# A nanobody against a helical face of an archaeal DUF86 protein

An arginine projected from one helix of the target, an archaeal DUF86 domain-containing protein, and in the starting model an aspartate of the nanobody lay along it and paired with its charge. The surrounding site was mostly helical, with hydrophobic side chains set among charged ones. All structures here were computed, and every change in binding was predicted rather than measured.

Target sequence: MSKRTPELFVQDMLEAIEKIERYTSSIEDLEDFMREDMVVDAVLRNLEIIGEAAKNIPEDLRSKYGEIPWKRVVGLRNVVIHGYFAVDLEVVWVIVKRQLPELKEVLLKMMEELERSENK

Starting nanobody: QVQLVETGGGLVQPGGSLRLSCTASGYTSDDYIDNWVRQAPGKGLEWLSGINADGSTTYYVDSVKGRFTISRDNAKNTLYLQMNSLQPDDTAVYFCARLEIIFFLDVRKYWGQGTQVTVSS

In silico complex, binder last:
């Protein structure tokens, strides 16, 4: 039985981010986001996927990319929305618009470096 | 840590107006969203409006759009809610709340004590 390589988990994270970008591409602001129940649900699912994939990346590899807050990213596995639904969606909107693009940039660099290590 | 203090509540007749204030003291980072939330008697909390730290972006629940206006004066560290065309079902305790956003889902929540608004003839 073969193991998945770290590259596959990094790719899963990137694909989930790209899905979130696509799902939110026509949404201009938080008010519109809050009204789009199906988009919100799809975003939350993909955040969970990002967290699960991040958990499967070996700790020694994660430690090399300390600019990523890995504990918080893994915590996305358990995203929960409470009775302050619009307030929690403000946090999700900030993650989508401000934090995921930064995560994506680091993951792309990480993927490139892993590909170089494999070729050596 | 930040402390939030609301003022400006009171008794007003239907159709009237009130301006609520929320003064912040203490320290948070620059990455936060301030909100107004209310709780009517026997009901849960209802989010009404939000504003980012520099005031450039505002948000409203549909039921108050056009009647309520959120604003801030950062020189005074004060958040405002201008409430117009008040009706009896706007009667509630109104809270200001600050959500300091650190990283993915690391949210620090700060609440004021609340101020009572009563709309009655």
């Amino acid at each position: 039985m073969s193991k998945r390589t770290p590259e596959l988990f990094v790719q899963d994270m990137l694909e989930a981010i790209e899905k979130i970008e696509r799902y939110t591409s026509s949404i201009e602001d938080l008010e519109d986001f809050m009204r789009e129940d199906m988009v919100v649900d799809a975003v939350l699912r993909n955040l969970e996927i990002i967290g699960e994939a991040a958990k499967n990346i070996p700790e020694d590899l994660r430690s090399k990319y300390g600019e990523i807050p890995w504990k918080r990213v893994v915590g996305l596995r358990n995203v929960v929305i409470h009775g302050y639904f619009a307030v929690d969606l403000e946090v999700v909107w900030v993650i989508v618009k401000r934090q995921l693009p930064e995560l994506k940039e680091v993951l792309l660099k990480m993927m490139e470096e892993l590909e170089r290590s494999e070729n050596k | 840590q930040v402390q939030l203090v609301e003022t400006g509540g009171g008794l007003v007749q239907p159709g009237g107006s009130l301006r609520l204030s929320c003064t912040a003291s203490g320290y948070t980072s620059d990455d936060y969203i301030d909100n107004w939330v209310r709780q009517a008697p026997g009901k849960g909390l209802e989010w009404l409006s939000g504003i980012n730290a520099d005031g450039s972006t505002t948000y409203y629940v549909d039921s108050v759009k056009g009647r309520f206006t959120i604003s801030r004066d950062n020189a005074k560290n004060t958040l405002y809610l201008q409430m117009n065309s008040l009706q009896p079902d706007d009667t509630a305790v109104y809270f200001c709340a600050r959500l300091e956003i650190i990283f993915f889902l690391d949210v620090r929540k700060y609440w004021g004590q609340g101020t009572q608004v009563t709309v009655s003839s």

Numbering runs sequentially along each chain and follows no antibody scheme. Each step was made on the best design so far and compared with it.

## The arginine salt bridges and CDR1

The first step, D106Y, replaced that CDR3 aspartate, the partner of the target's Arg72. The variant was expected to be a weaker binder than the start. It could not be placed reliably on the target, so its contacts were unknown, but a neutral, bulky tyrosine could not have kept the salt bridge.

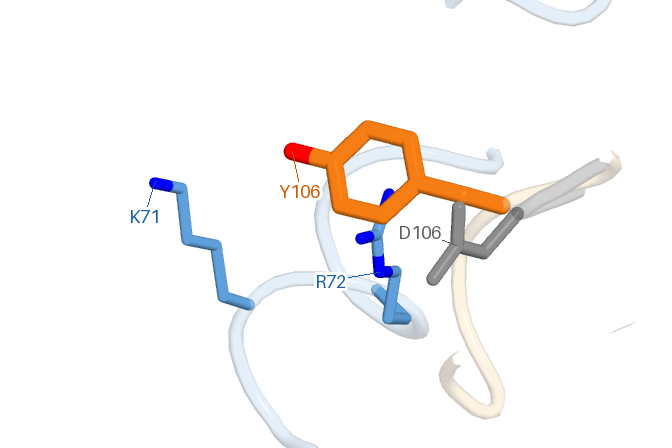
D106Y, laid onto the earlier pose, by the target's Lys71 and Arg72, with the old side chain gray, the new one orange and target residues blue. Throughout, dashed lines are the polar contacts of just the one model drawn; a bond that most other predictions lack is treated as absent in the text.

In CDR1, D31W replaced an aspartate that formed a salt bridge with the target's Arg98. This too was expected to be a weaker binder. Again no trustworthy binding geometry emerged, and the loss of the charge pair was the simplest explanation.

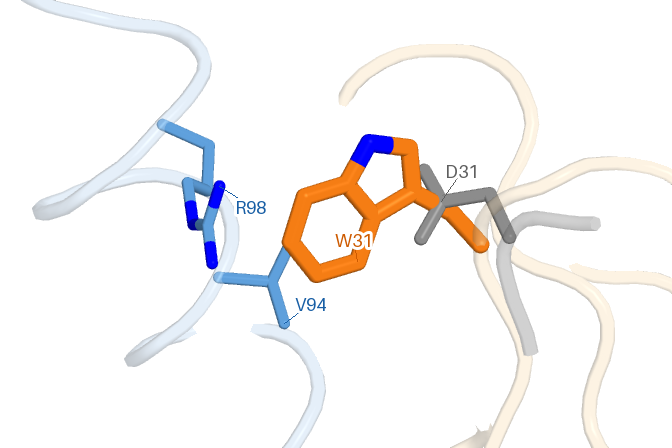
D31W beside the target's Val94 and Arg98.

Nearby, I33V shortened an isoleucine that rested on the target's Glu90. Predicted binding stayed about the same, and the starting design was retained. Valine only grazed Glu90, which suggested that the extra methyl group had contributed little.

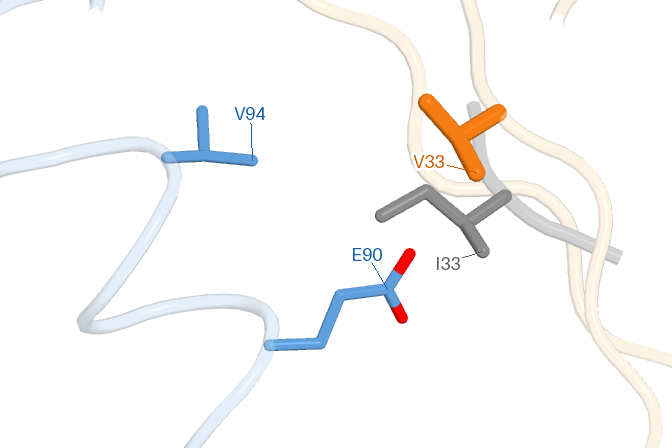
I33V with the target's Glu90 and Val94.

## The middle of CDR3

L105D put a carboxylate in place of a leucine that lay against the target's Ile95. A weaker binder was expected. The model did not settle on a dependable pose, but a charge would probably be costly to bury beside such a hydrophobic residue.

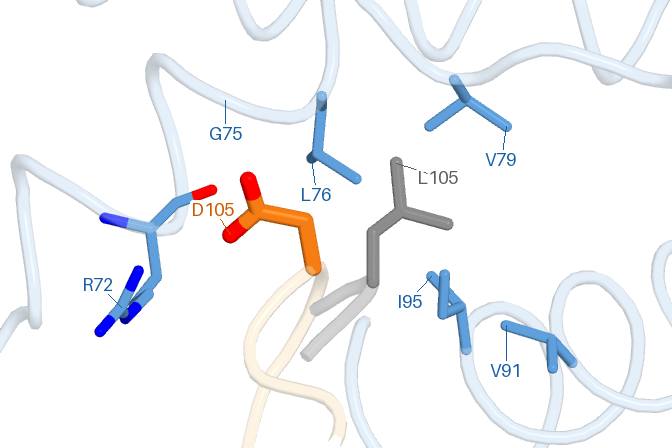
L105D among the target's Arg72, Leu76, Val79, Val91 and Ile95.

I102G removed a side chain that had no consistent contact with the target. The result was expected to be a far stronger binder and became the best design so far. The backbone of Gly102 now hydrogen-bonded to the target's Gln99, while the binder's Phe104 gained a backbone hydrogen bond to the target's Glu102 and left the target's Leu103. Glycine permits backbone angles that a β-branched residue disfavors, so it probably let the loop settle against the helix.

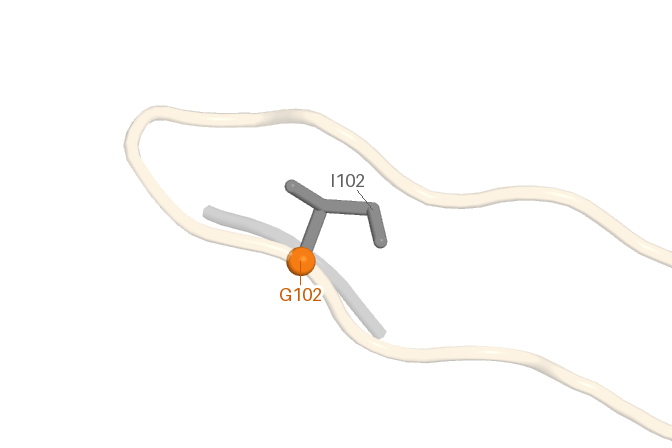
I102G, with the earlier binder laid onto the new pose.

With Gly102 in place, F104H changed the ring that touched the target's Pro69, Glu102 and Val106. The variant was expected to bind about equally well and was not kept. Histidine retained Pro69 and the backbone bond to Glu102, and added hydrogen bonds to the target's Glu102 and Arg72. The binder's Leu105 and Val107 gained contacts with the target's Gln99, but Leu105 traded the target's Leu76 and Ile95 for Pro69. Polar gains may have offset hydrophobic losses.

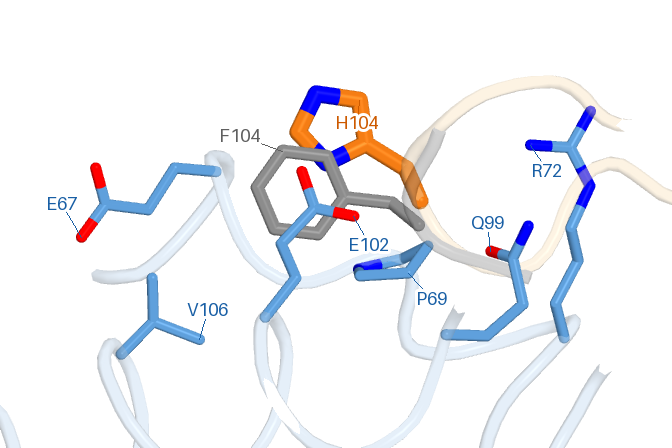
F104H with the target's Pro69, Arg72, Gln99, Glu102 and Val106.

Next came L105T, at a leucine that by now nestled among the target's Arg72, Val73, Leu76, Ile95 and Gln99. It was expected to make a weaker binder. Threonine kept only Leu76, and the pose shifted, bringing the framework's Val37 and Leu45 onto the target's Phe85. A short, partly polar side chain apparently could not fill this pocket.

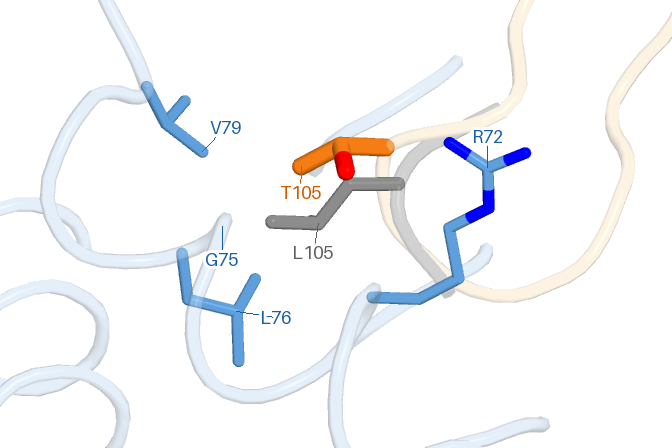
L105T near the target's Arg72, Gly75, Leu76 and Val79, with the earlier binder laid onto the new pose.

## Along the target from Glu90 to Val106

D31I exchanged the binder's acidic partner of the target's Arg98 for a hydrophobic residue. The prediction was for a far weaker binder. Isoleucine scarcely reached Arg98, and the binder's Leu105 lost its contact with the target's Gln99. Taken with the tryptophan result, this pointed to the negative charge as what mattered here.

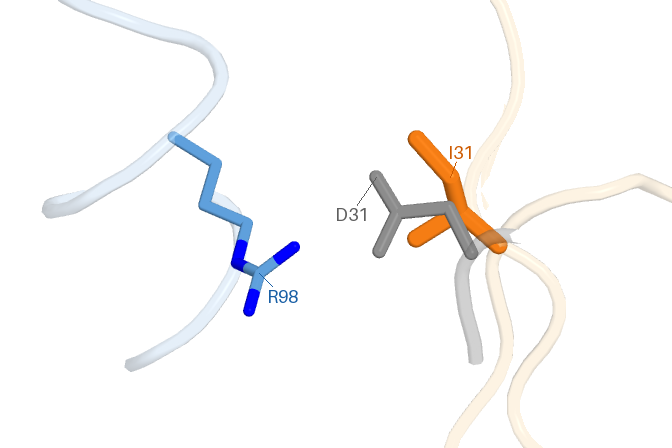
D31I facing the target's Arg98.

F104L placed an aliphatic side chain where phenylalanine met the target's Pro69, Glu102 and Val106. This variant was expected to be a stronger binder, and the substitution was carried forward with Gly102. Leucine kept the same partners and the backbone hydrogen bond, while the binder's Phe103 came to rest on the target's Glu102. The smaller side chain may have let this part of the loop sit more snugly.

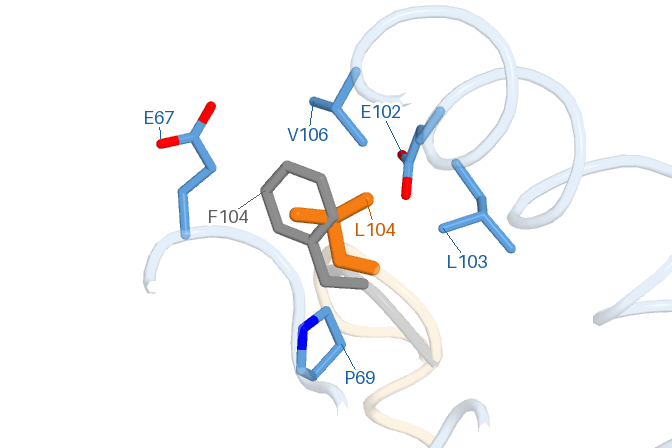
F104L with the target's Glu67, Pro69, Glu102, Leu103 and Val106.

At the base of CDR3, L99V shortened a leucine that spanned the target's Glu90, Val91 and Val94. The design was expected to be a weaker binder. Valine touched only Val91, so the reach of leucine seemed necessary to cover this patch.

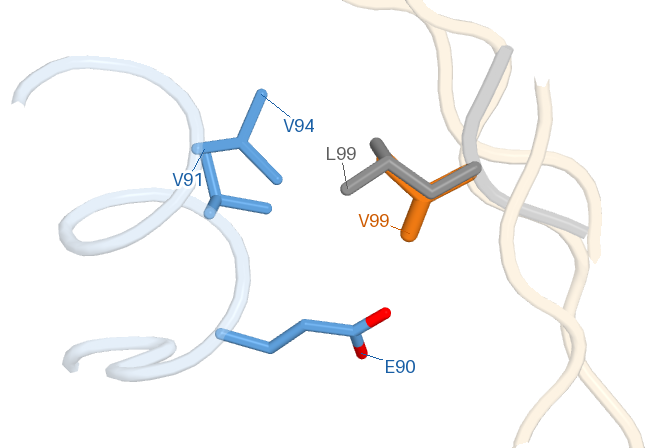
L99V opposite the target's Glu90, Val91 and Val94.

I101V trimmed an isoleucine lying on the target's Val94 and Arg98. No real change in binding was predicted, and isoleucine stayed. Valine held the same contacts, which probably explained the tolerance.

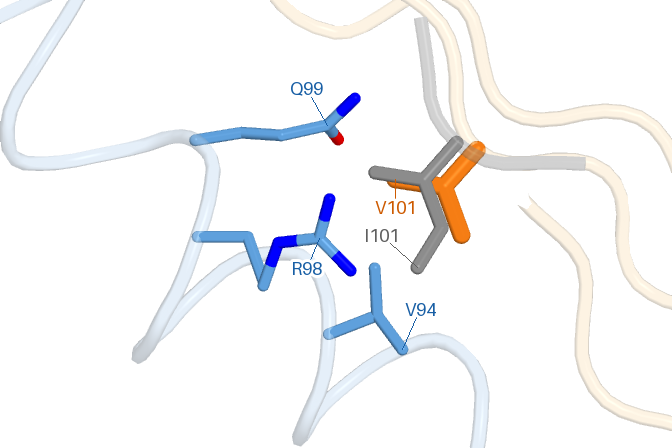
I101V with the target's Val94, Arg98 and Gln99.

I101S then put a small polar residue at that same contact with Val94 and Arg98. This one was expected to be a far weaker binder. Serine lost the packing and instead hydrogen-bonded to the target's Gln99, as did the backbones of the binder's Leu104 and Leu105. Hydrogen bonds largely replace ones already made with water, and these apparently could not compensate for the nonpolar contact that valine had preserved.

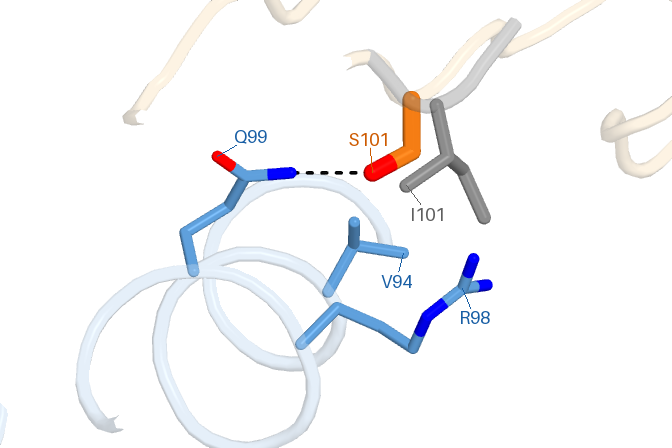
I101S with the target's Val94, Arg98 and Gln99.

Back in CDR1, I33P replaced an isoleucine that now only brushed the target's Glu90 and Val94. A far weaker binder was expected. Proline still brushed Glu90, so the contacts did not explain the drop. Proline restricts the backbone and lacks an amide hydrogen, and it may have disturbed the local fold in a way valine did not.

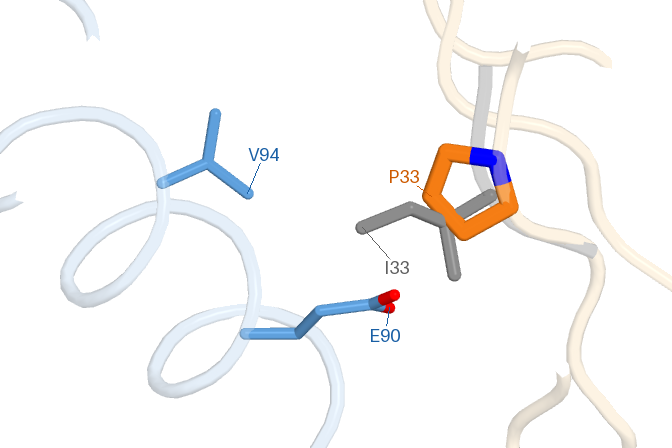
I33P near the target's Glu90 and Val94.

## The CDR2 edge and the CDR3 contact with Gln99

T58R and V107I were made together. In CDR2, Thr58 had only a glancing contact with the target's Glu31, and in CDR3, Val107 sat loosely by the target's Val91, Val94 and Gln99. The double variant was expected to be a stronger binder and became the best design so far. Arg58 remained at the fringe of Glu31, whereas Ile107 pressed against the target's Ile95 and Gln99. Better filling of that space was a plausible reason, though neither substitution was tested alone.

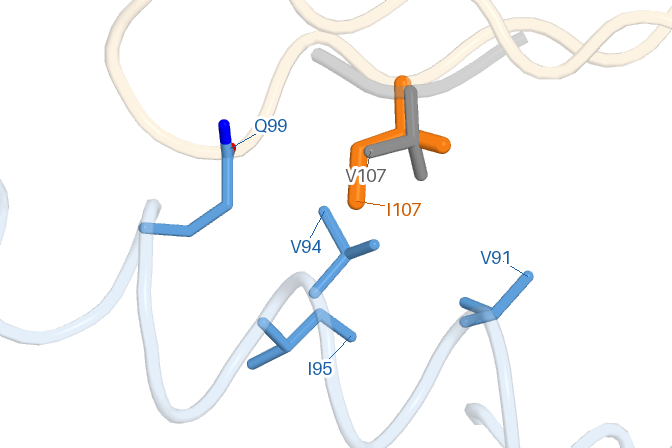
V107I among the target's Val91, Val94, Ile95 and Gln99.

R58K altered the new arginine, which only skimmed the target's Glu31. The variant was expected to be neither a stronger nor a weaker binder, so arginine remained. Lysine made the same marginal contact. The two basic residues seemed interchangeable, which left open whether the charge itself helped.

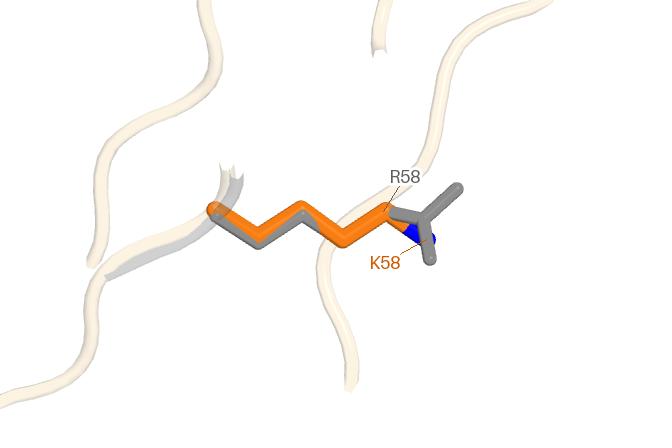
R58K in the binder's CDR2.

## The acidic patch and the surface around Pro69

Another paired step combined N35R with L105W. The binder's Asn35 hydrogen-bonded to the target's Glu90, and its Leu105 occupied the pocket formed by the target's Arg72, Val73, Leu76, Ile95 and Gln99. Together the substitutions were expected to give a far weaker binder.

The new arginine nevertheless formed salt bridges with the target's Asp88 and Glu90, and tryptophan extended to the target's Leu100 and Leu103. Elsewhere, the binder's Leu99 came off the target's Val94, and its Leu104 lost the backbone bond to the target's Glu102. The added bulk may have pushed neighbors out of position, but the blame could not be assigned to either substitution alone.

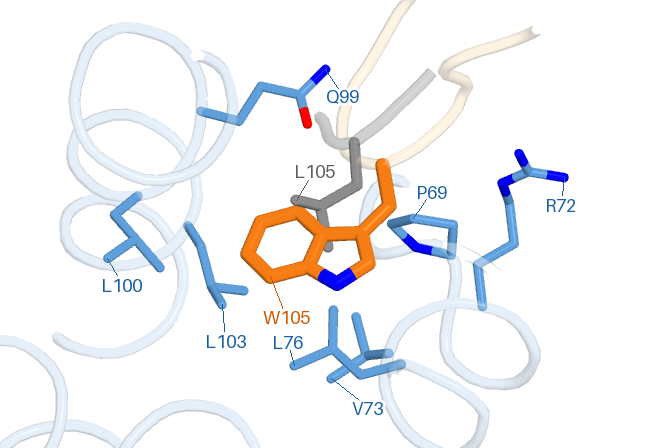
L105W among the target's Arg72, Val73, Leu76, Gln99, Leu100 and Leu103.

L104Y returned a ring to the position where leucine touched the target's Pro69, Glu102 and Val106 and made backbone hydrogen bonds to its Arg72 and Glu102. The variant was expected to be a weaker binder. Tyrosine kept the packing but lost the bond to Arg72. As with phenylalanine and histidine, a flat ring may have suited the loop's fit less well than leucine.

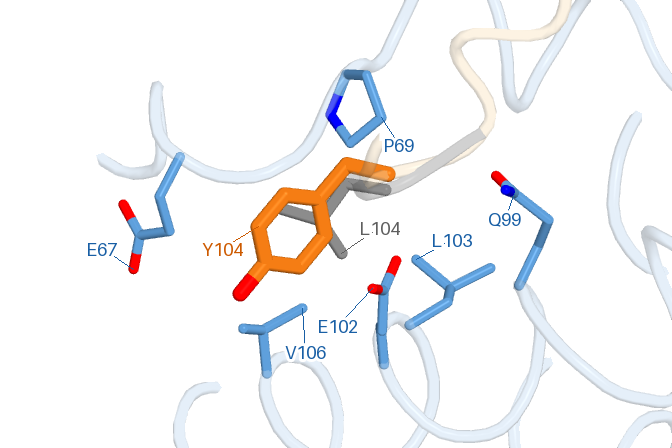
L104Y with the target's Pro69, Gln99, Glu102, Leu103 and Val106.

## The whole interface

The best design overall carried T58R, I102G, F104L and V107I. It was expected to be a far stronger binder than the start, and its interface was modelled with confidence.

Final nanobody: QVQLVETGGGLVQPGGSLRLSCTASGYTSDDYIDNWVRQAPGKGLEWLSGINADGSTRYYVDSVKGRFTISRDNAKNTLYLQMNSLQPDDTAVYFCARLEIGFLLDIRKYWGQGTQVTVSS

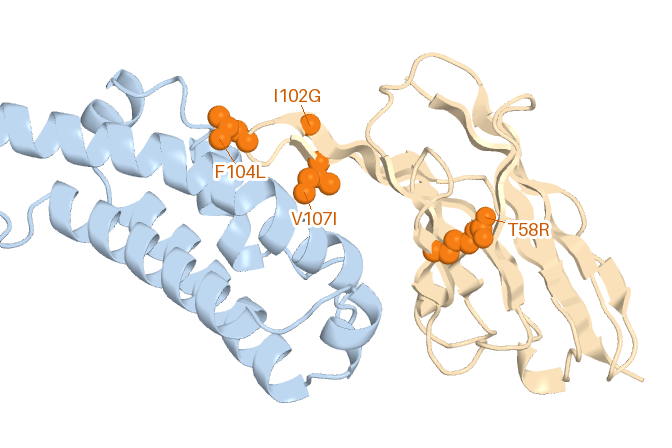
The final complex, with the target pale blue, the binder pale orange and the side chains that differ from the start as orange spheres.

The predictions favored a binder whose CDR3 laid medium-sized aliphatic side chains along the target's helices. The binder's Leu105 filled the pocket by the target's Leu76 and Ile95, its Leu104 covered the target's Pro69 and Val106, and its Leu99 reached from the target's Glu90 to Val94. Either isoleucine or valine served at binder position 101. Glycine was strongly favored over isoleucine at binder position 102, where the backbone could then bond to the target's Gln99. The binder's Ile107 was favored in combination with a basic residue at its position 58.

Around this core, the predictions favored aspartates at binder positions 31 and 106, paired with the target's Arg98 and Arg72. The binder's Trp47, Tyr59, Tyr60, Asp62 and Lys65 held a further patch, from the target's Asp29 to Arg35, but were never varied.

The predictions argued against removing either of the aspartates at binder positions 31 and 106, putting small polar residues at 101 or 105, shortening 99, and placing proline at 33 or a ring at 104. They also argued against enlarging binder positions 35 and 105 together, where new contacts came at the expense of existing ones.